Client: What surface does this minibinder cover on its target, a DUF600 family protein from Bacillales?

The target sequence is MSFENELNELYKQIAQQVNDLIPIEWSDFYFNGEVKDKEGGVFFFFTPIGSNEPVYSHDIPDIYSIDESVYDEEIHKLFELTVKLQQVFIDNDQEPWFSVTLLLNALGKLNVHFDYSNWHDSEFGPAARIEYFEYKYVSQNKEQLDLDLIERMKKFEEK

The 82-residue starting design is RQVDVAELLQAAIDVLKEAVPDNKDLLELVQDVGSSPDDGIDFELLRKLFRAFQEAGSGSARSRQKVERILSKLYKKLYRLQ

Folding the sequences together gives this model.
Amino acid sequence: MSFENELNELYKQIAQQVNDLIPIEWSDFYFNGEVKDKEGGVFFFFTPIGSNEPVYSHDIPDIYSIDESVYDEEIHKLFELTVKLQQVFIDNDQEPWFSVTLLLNALGKLNVHFDYSNWHDSEFGPAARIEYFEYKYVSQNKEQLDLDLIERMKKFEEK
Amino acid sequence: RQVDVAELLQAAIDVLKEAVPDNKDLLELVQDVGSSPDDGIDFELLRKLFRAFQEAGSGSARSRQKVERILSKLYKKLYRLQ
């Protein structure tokens, strides 16, 4: 199987797992996965059908009354797929990225981005990285964001 | 009913103690965070806790992923409160 075919297969598996985690009808999702030395985490946002308010993935158990242990198992599967995706880069002598972003819209169009910045060793922790993800892909109201933090993160990413 | 930030922090502490029981620096930080839950919960203590967890390097992959999920949820909730 070619490198690109392996990637596309894993993109489909990740998207399917995100879909399986969302308990209602949705129009868009915004997935992010971080992997460093086989450790890290995943999260996503999704937009319910008929809503303008994205839902944070880790609020799903509280909002929809999903068993926390069941949710943990399913989110762990999503993380394992993300680790497999990075491993395909490694197995094909490609530089491993720190994070991958999958954006799926209501028309079924998938956009994929990779981030090679060393966020793991940076001053920018998980909260800052989630807010920066929201700024780039999710939020429609950017005036409420920490613009000084975002500007510093933009400069870090451009290096 | 809103999920209590103190309950999430305690859940993160409990999982961290189970995931990395041999890391004394992490356990001391966990005790510092837990000793003043009303006054002591802020981004700096959570950043230190998360950083120490990432550097600990022990525990099962499943336990580490569970900790990551709980801490990310806690960070997101605290950030919205600021």

Consultant: It covers an acidic patch of helices, strands and loops, dotted with aromatic side chains. The binder's fourth helix makes most of the contacts, while its third reaches the target's His120 to Pro126 stretch. Every structure and binding effect here is computed, not measured.

Client: In the first round, what verdict would you give binder arginine 62 to tyrosine?

Consultant: Unfavourable; predicted binding goes down. Arg62 only grazes the target's Glu73 and His76, and the variant cannot be placed reliably. Losing a positive charge near acids may matter. The starting design stays.

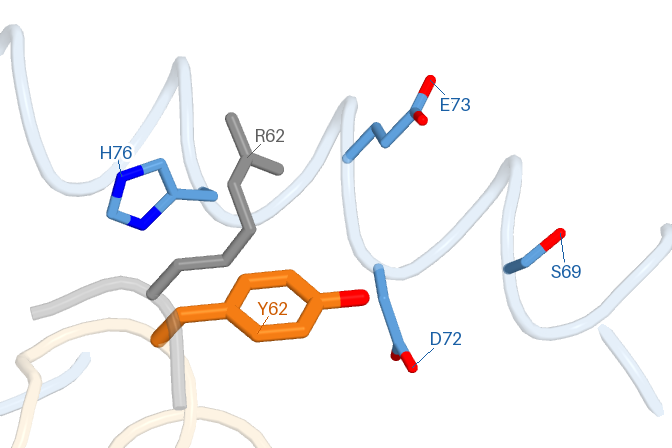
Arginine 62 to tyrosine near the target's Asp72, Glu73 and His76, with the old side chain gray, the new one orange and target residues blue. Only one of the repeated predictions is pictured each time, with dashes for its possible hydrogen bonds; a bond that most other predictions lack is treated as absent in the text.

Client: Is the interaction likely to be reinforced by arginine 47 to histidine, phenylalanine 50 to tyrosine and serine 72 to isoleucine?

Consultant: No, likely much undermined. In the starting design, Arg47 hydrogen-bonds to the target's Glu123 backbone, Phe50 rests on its Pro126, and Ser72 skims its Tyr56, His58 and Ile130. The variant has no dependable pose, and the three effects cannot be separated.

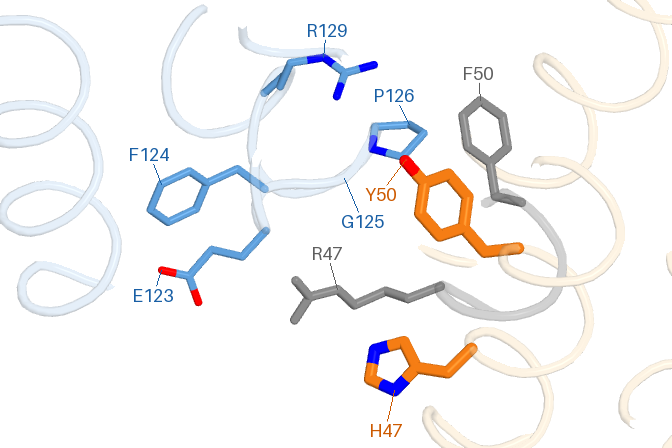
Phenylalanine 50 to tyrosine and arginine 47 to histidine beside the target's Glu123, Pro126 and Arg129.

Client: How would you categorise glutamine 65 to leucine with lysine 73 to arginine?

Consultant: Affinity-reducing, by prediction. Gln65 lies against the target's His76 and Phe79, and Lys73 forms salt bridges with its Asp62 and Glu68. Arginine keeps the charge but changes the shape, while leucine gives up a polar tip. Either could matter, since the new pose is uncertain.

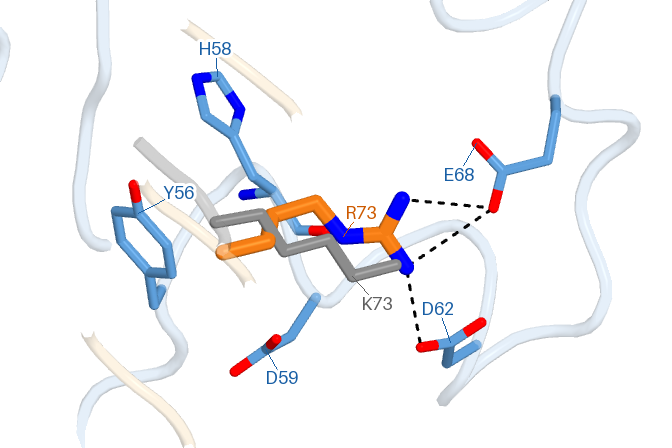
Lysine 73 to arginine near the target's His58, Asp62 and Glu68.

Client: What is your verdict on arginine 47 to isoleucine, lysine 73 to alanine and arginine 80 to lysine?

Consultant: Strongly unfavourable; modelled binding drops, with no trustworthy pose. Isoleucine cannot make Arg47's side-chain hydrogen bond, alanine cannot make Lys73's salt bridges, and lysine may reach the target's Asp59 less well than Arg80 does.

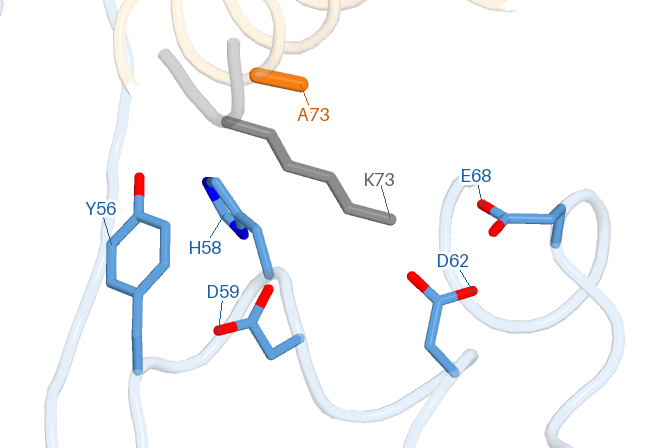
Lysine 73 to alanine, overlaid on the earlier pose, near the target's His58, Asp62 and Glu68.

Client: Would arginine 69 to asparagine reinforce the interaction?

Consultant: No, it is expected to weaken it greatly. Arg69 lies along the target's His58 and Tyr71 and pairs with its Glu68 and Asp72. No clear pose survives this single substitution, which suggests that length and positive charge matter here.

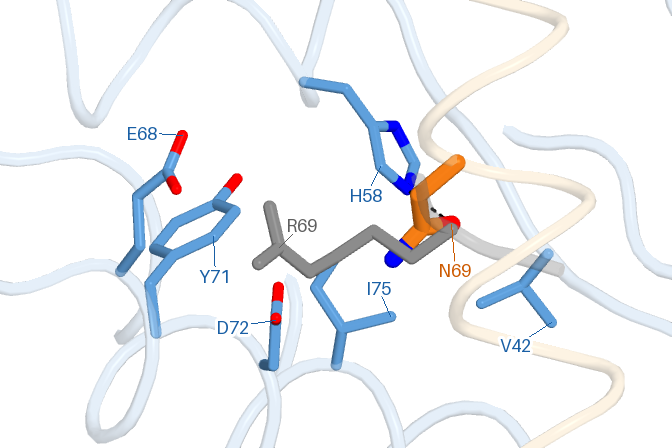
Arginine 69 to asparagine among the target's His58, Glu68, Tyr71 and Asp72.

Client: Which category fits arginine 51 to tyrosine with alanine 61 to glutamate?

Consultant: Predicted affinity-reducing. Arg51 hydrogen-bonds to the target's His120 backbone, and Ala61 brushes its His76. The variant's placement is unclear, but trading away a positive charge and adding a negative one plausibly suits this acidic surface poorly.

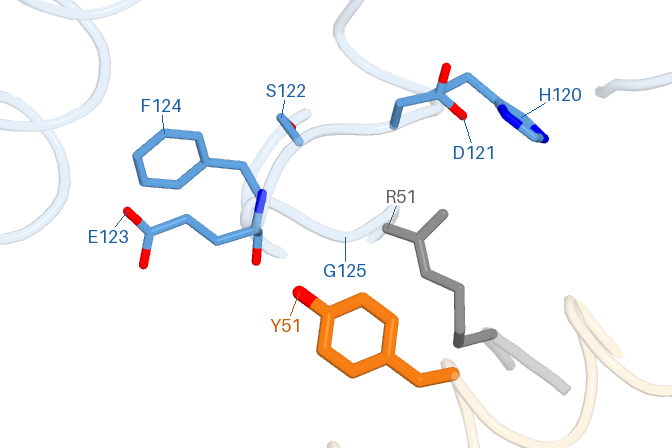
Arginine 51 to tyrosine beside the target's His120, Asp121 and Glu123.

Client: And your verdict on alanine 61 to asparagine alone?

Consultant: Unfavourable; computed binding falls and the pose becomes unreliable. Ala61's faint contact with the target's His76 does not explain why.

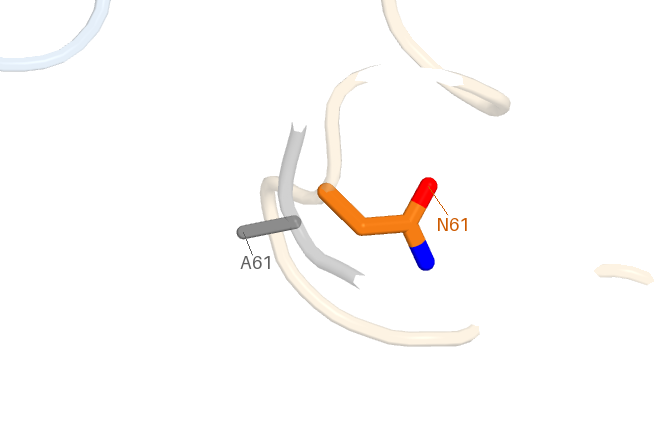
Alanine 61 to asparagine, with no target residue close enough to draw.

Client: Does alanine 61 to asparagine reinforce binding alongside glutamine 65 to tyrosine and lysine 76 to methionine?

Consultant: No, binding is likely undermined. Lys76 touches the target's Phe45, Tyr56 and Ile130 and pairs with its Glu134. Methionine loses that charge, and tyrosine is bulkier than Gln65. With no settled pose, and Asn61 already unfavourable alone, neither can be singled out. The starting design is still the best design so far.

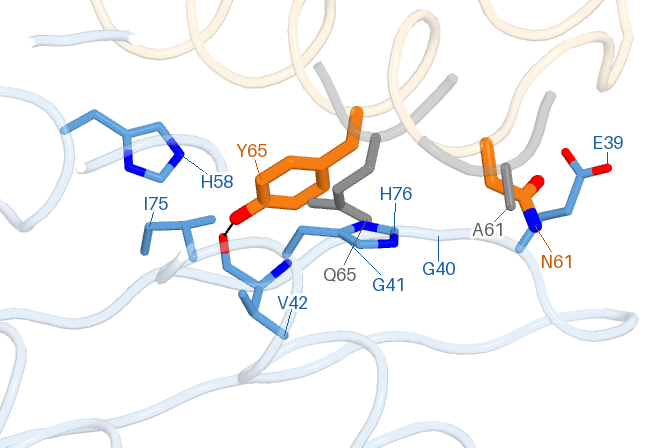
Glutamine 65 to tyrosine and alanine 61 to asparagine near the target's Glu39, Gly40 and His76.

Client: How would you categorise phenylalanine 50 to histidine?

Consultant: Strongly affinity-enhancing, in the prediction. His50 has less contact with the target's Pro126 than Phe50 does, but binder Arg47 gains hydrogen bonds to the target's His120 and Ser122 backbones and settles against its Gly125. The smaller, polar ring may let Arg47 seat better. Binder Arg64 and Lys76 lose some packing, against the target's Glu39 and Ile130 respectively. His50 is carried forward.

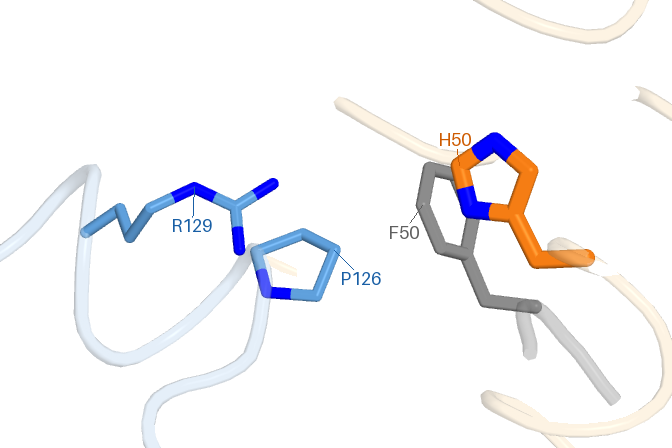
Phenylalanine 50 to histidine beside the target's Pro126 and Arg129.

Client: What verdict goes to lysine 76 to alanine with tyrosine 79 to aspartate?

Consultant: Very unfavourable; predicted binding falls sharply, without a credible pose. Lys76 meets the target's Phe45, Tyr56 and Glu134, while Tyr79 covers its Ala127, Ile130 and Glu131 and hydrogen-bonds to Glu134. Both replacements remove bulk, and aspartate would probably face repulsion from those glutamates.

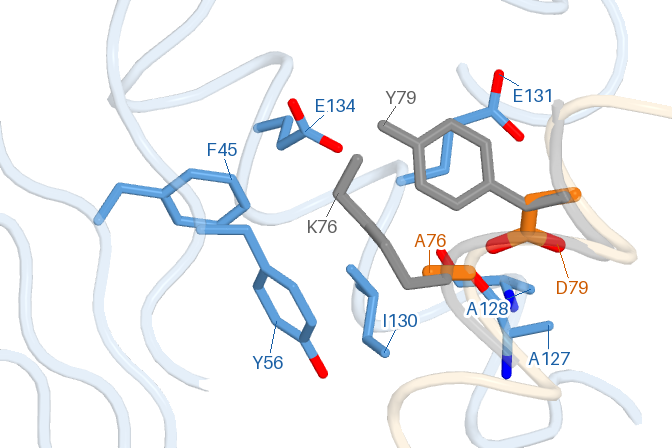
Tyrosine 79 to aspartate and lysine 76 to alanine, overlaid on the earlier pose, near the target's Phe45, Tyr56, Glu131 and Glu134.

Client: Is binding reinforced by glutamate 68 to arginine with tyrosine 75 to alanine?

Consultant: No, likely much undermined. Binder Glu68 rests against the target's Gly40; arginine adds a salt bridge to its Glu34 but comes close to its positive Arg129. Ala75 loses most of the tyrosine's contact with the target's Pro126 and Ala127. The binder shifts, and Arg47 gives up its recently gained contacts, so the new salt bridge seems insufficient compensation.

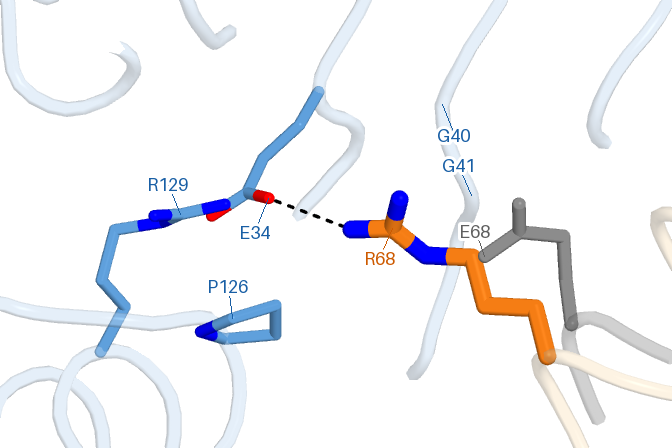
Glutamate 68 to arginine near the target's Glu34, Gly40 and Arg129.

Client: Categorise arginine 64 to aspartate, lysine 73 to glutamate and lysine 76 to arginine.

Consultant: Markedly affinity-reducing, as modelled, and the pose is unresolved. The original residues pair with the target's Glu39, Asp62 and Glu134, respectively. Two charge reversals probably turn attraction into repulsion, obscuring any effect of Arg76.

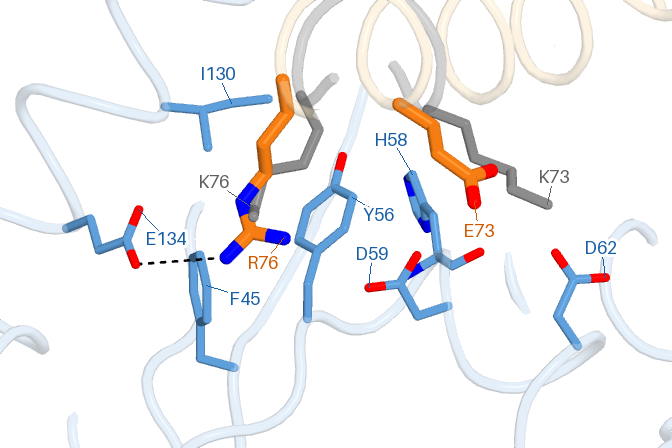
Lysine 76 to arginine and lysine 73 to glutamate near the target's Tyr56, Asp62 and Glu134.

Client: Your verdict on arginine 69 to histidine with lysine 73 to leucine?

Consultant: Strongly unfavourable; expected binding goes down, with no firm placement. Arg69 and Lys73 both touch the target's His58 and together engage its Asp62, Glu68 and Asp72. Shorter, largely uncharged replacements probably cannot serve that acidic cluster.

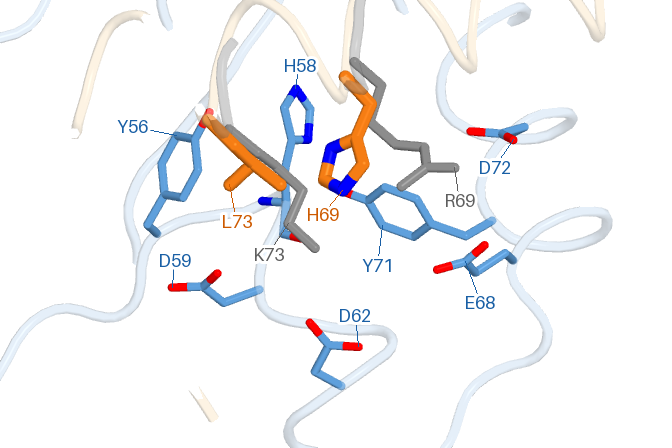
Arginine 69 to histidine and lysine 73 to leucine, overlaid on the earlier pose, near the target's His58, Asp62, Glu68 and Asp72.

Client: Would arginine 47 to glutamine with tyrosine 79 to histidine reinforce the interaction?

Consultant: No, it is predicted to suffer greatly. Gln47 touches the target's Pro126 but loses the arginine's backbone hydrogen bonds to its His120, Ser122 and Glu123. His79 hydrogen-bonds to the target's Glu131 but gives up the tyrosine's contacts with its Ala127, Ile130 and Glu134. Both side chains seem to lack reach.

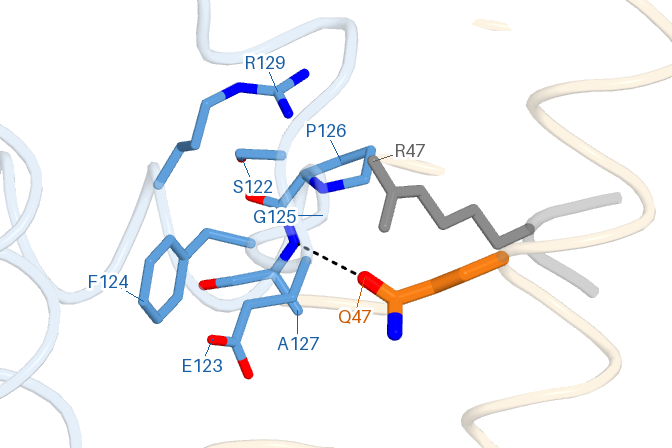
Arginine 47 to glutamine beside the target's Ser122, Glu123 and Pro126.

Client: Which category fits arginine 51 to serine, arginine 62 to aspartate and arginine 64 to lysine?

Consultant: Heavily affinity-reducing, by computation. In the best design so far, these arginines pair with the target's Asp121, Glu73 and Glu39, respectively. The variant has no reliable pose; one charge removed and another reversed are plausible causes.

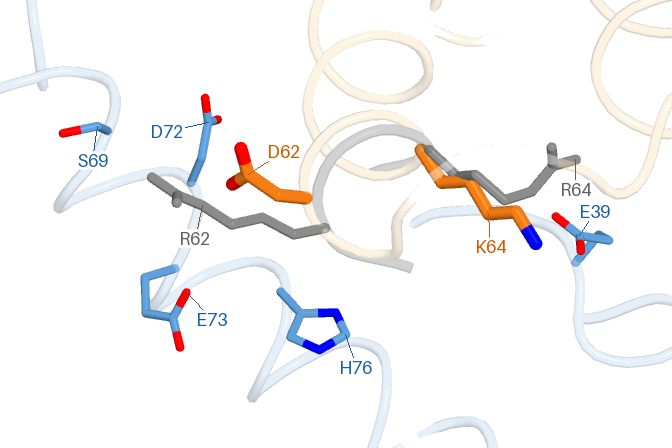
Arginine 62 to aspartate and arginine 64 to lysine, overlaid on the earlier pose, near the target's Glu39, Ser69 and Glu73.

Client: What verdict would you give alanine 61 to serine with arginine 62 to tyrosine?

Consultant: Favourable; predicted binding goes up. Ser61 hydrogen-bonds to the target's His76, which alanine hardly reaches. Tyr62 trades the arginine's bonds to the target's Ser69 and Glu73 for packing across its Asp72, Glu73 and His76. Tyr62 alone is unfavourable in the starting design, so its value may depend on Ser61 or His50. Both substitutions are kept.

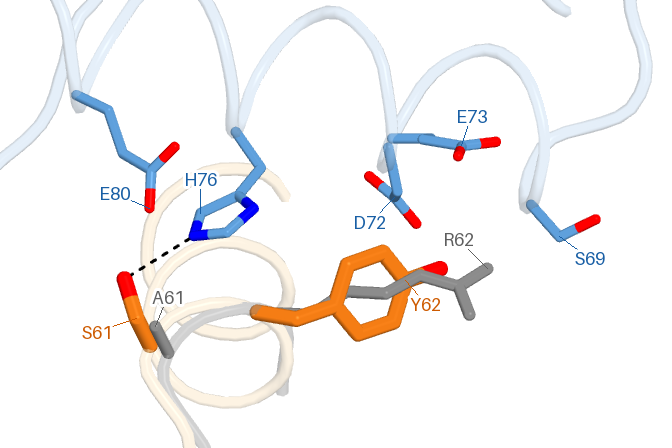
Arginine 62 to tyrosine and alanine 61 to serine beside the target's Asp72, Glu73 and His76.

Client: Is the interaction reinforced by alanine 11 to glutamine, lysine 66 to arginine and lysine 76 to tyrosine?

Consultant: Yes, likely reinforced. Arg66 keeps the lysine's contact with the target's Asp72 and adds a salt bridge. Tyr76 gives up pairing with the target's Glu134 but spans its Phe45, Tyr56 and Ile130, a hydrophobic patch that should suit a ring. Position 11, in the first helix, makes no steady target contact either way. Individual credit is unknown, and all three are kept.

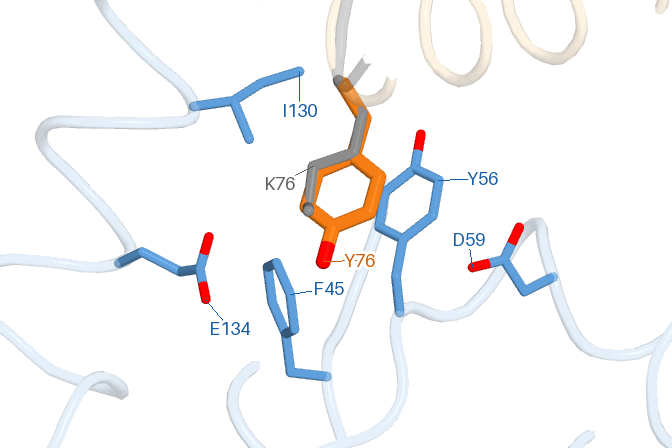
Lysine 76 to tyrosine near the target's Phe45, Tyr56, Ile130 and Glu134.

Client: Which design is best overall?

Consultant: This last one, predicted to bind far better than the start, with a confidently modelled interface. It carries Gln11, His50, Ser61, Tyr62, Arg66 and Tyr76.

Its sequence is RQVDVAELLQQAIDVLKEAVPDNKDLLELVQDVGSSPDDGIDFELLRKLHRAFQEAGSGSSYSRQRVERILSKLYYKLYRLQ

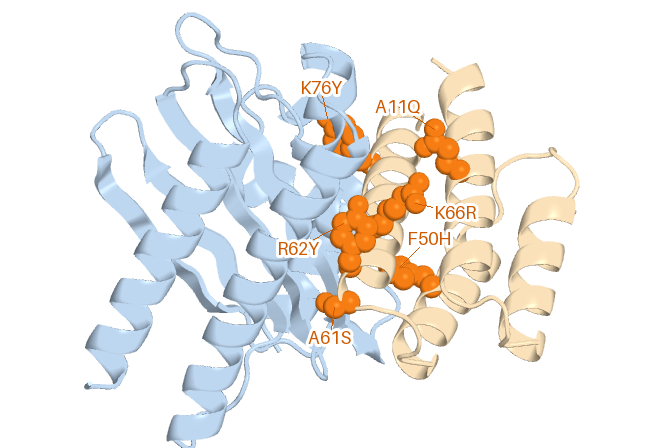
The final complex, with the target pale blue, the binder pale orange and side chains that differ from the start as orange spheres.

Client: So what does this target want from a binder?

Consultant: The predictions favour long, positive side chains facing its acids, most clearly binder Arg69, supported by Arg64, Arg66, Lys73 and Arg80. They favour Arg47 and Arg51 to hydrogen-bond with the target's loop backbone, with histidine rather than phenylalanine at position 50. Binder tyrosines 75, 76 and 79 cover the hydrophobic patches, and small, polar Ser61 alongside Tyr62 suits the target's His76.

The predictions disfavour asparagine at binder positions 61 and 69, and combinations that add acids, shorten Arg47 or strip away those rings. Most of these positions change only in company, so their individual preferences remain inferences.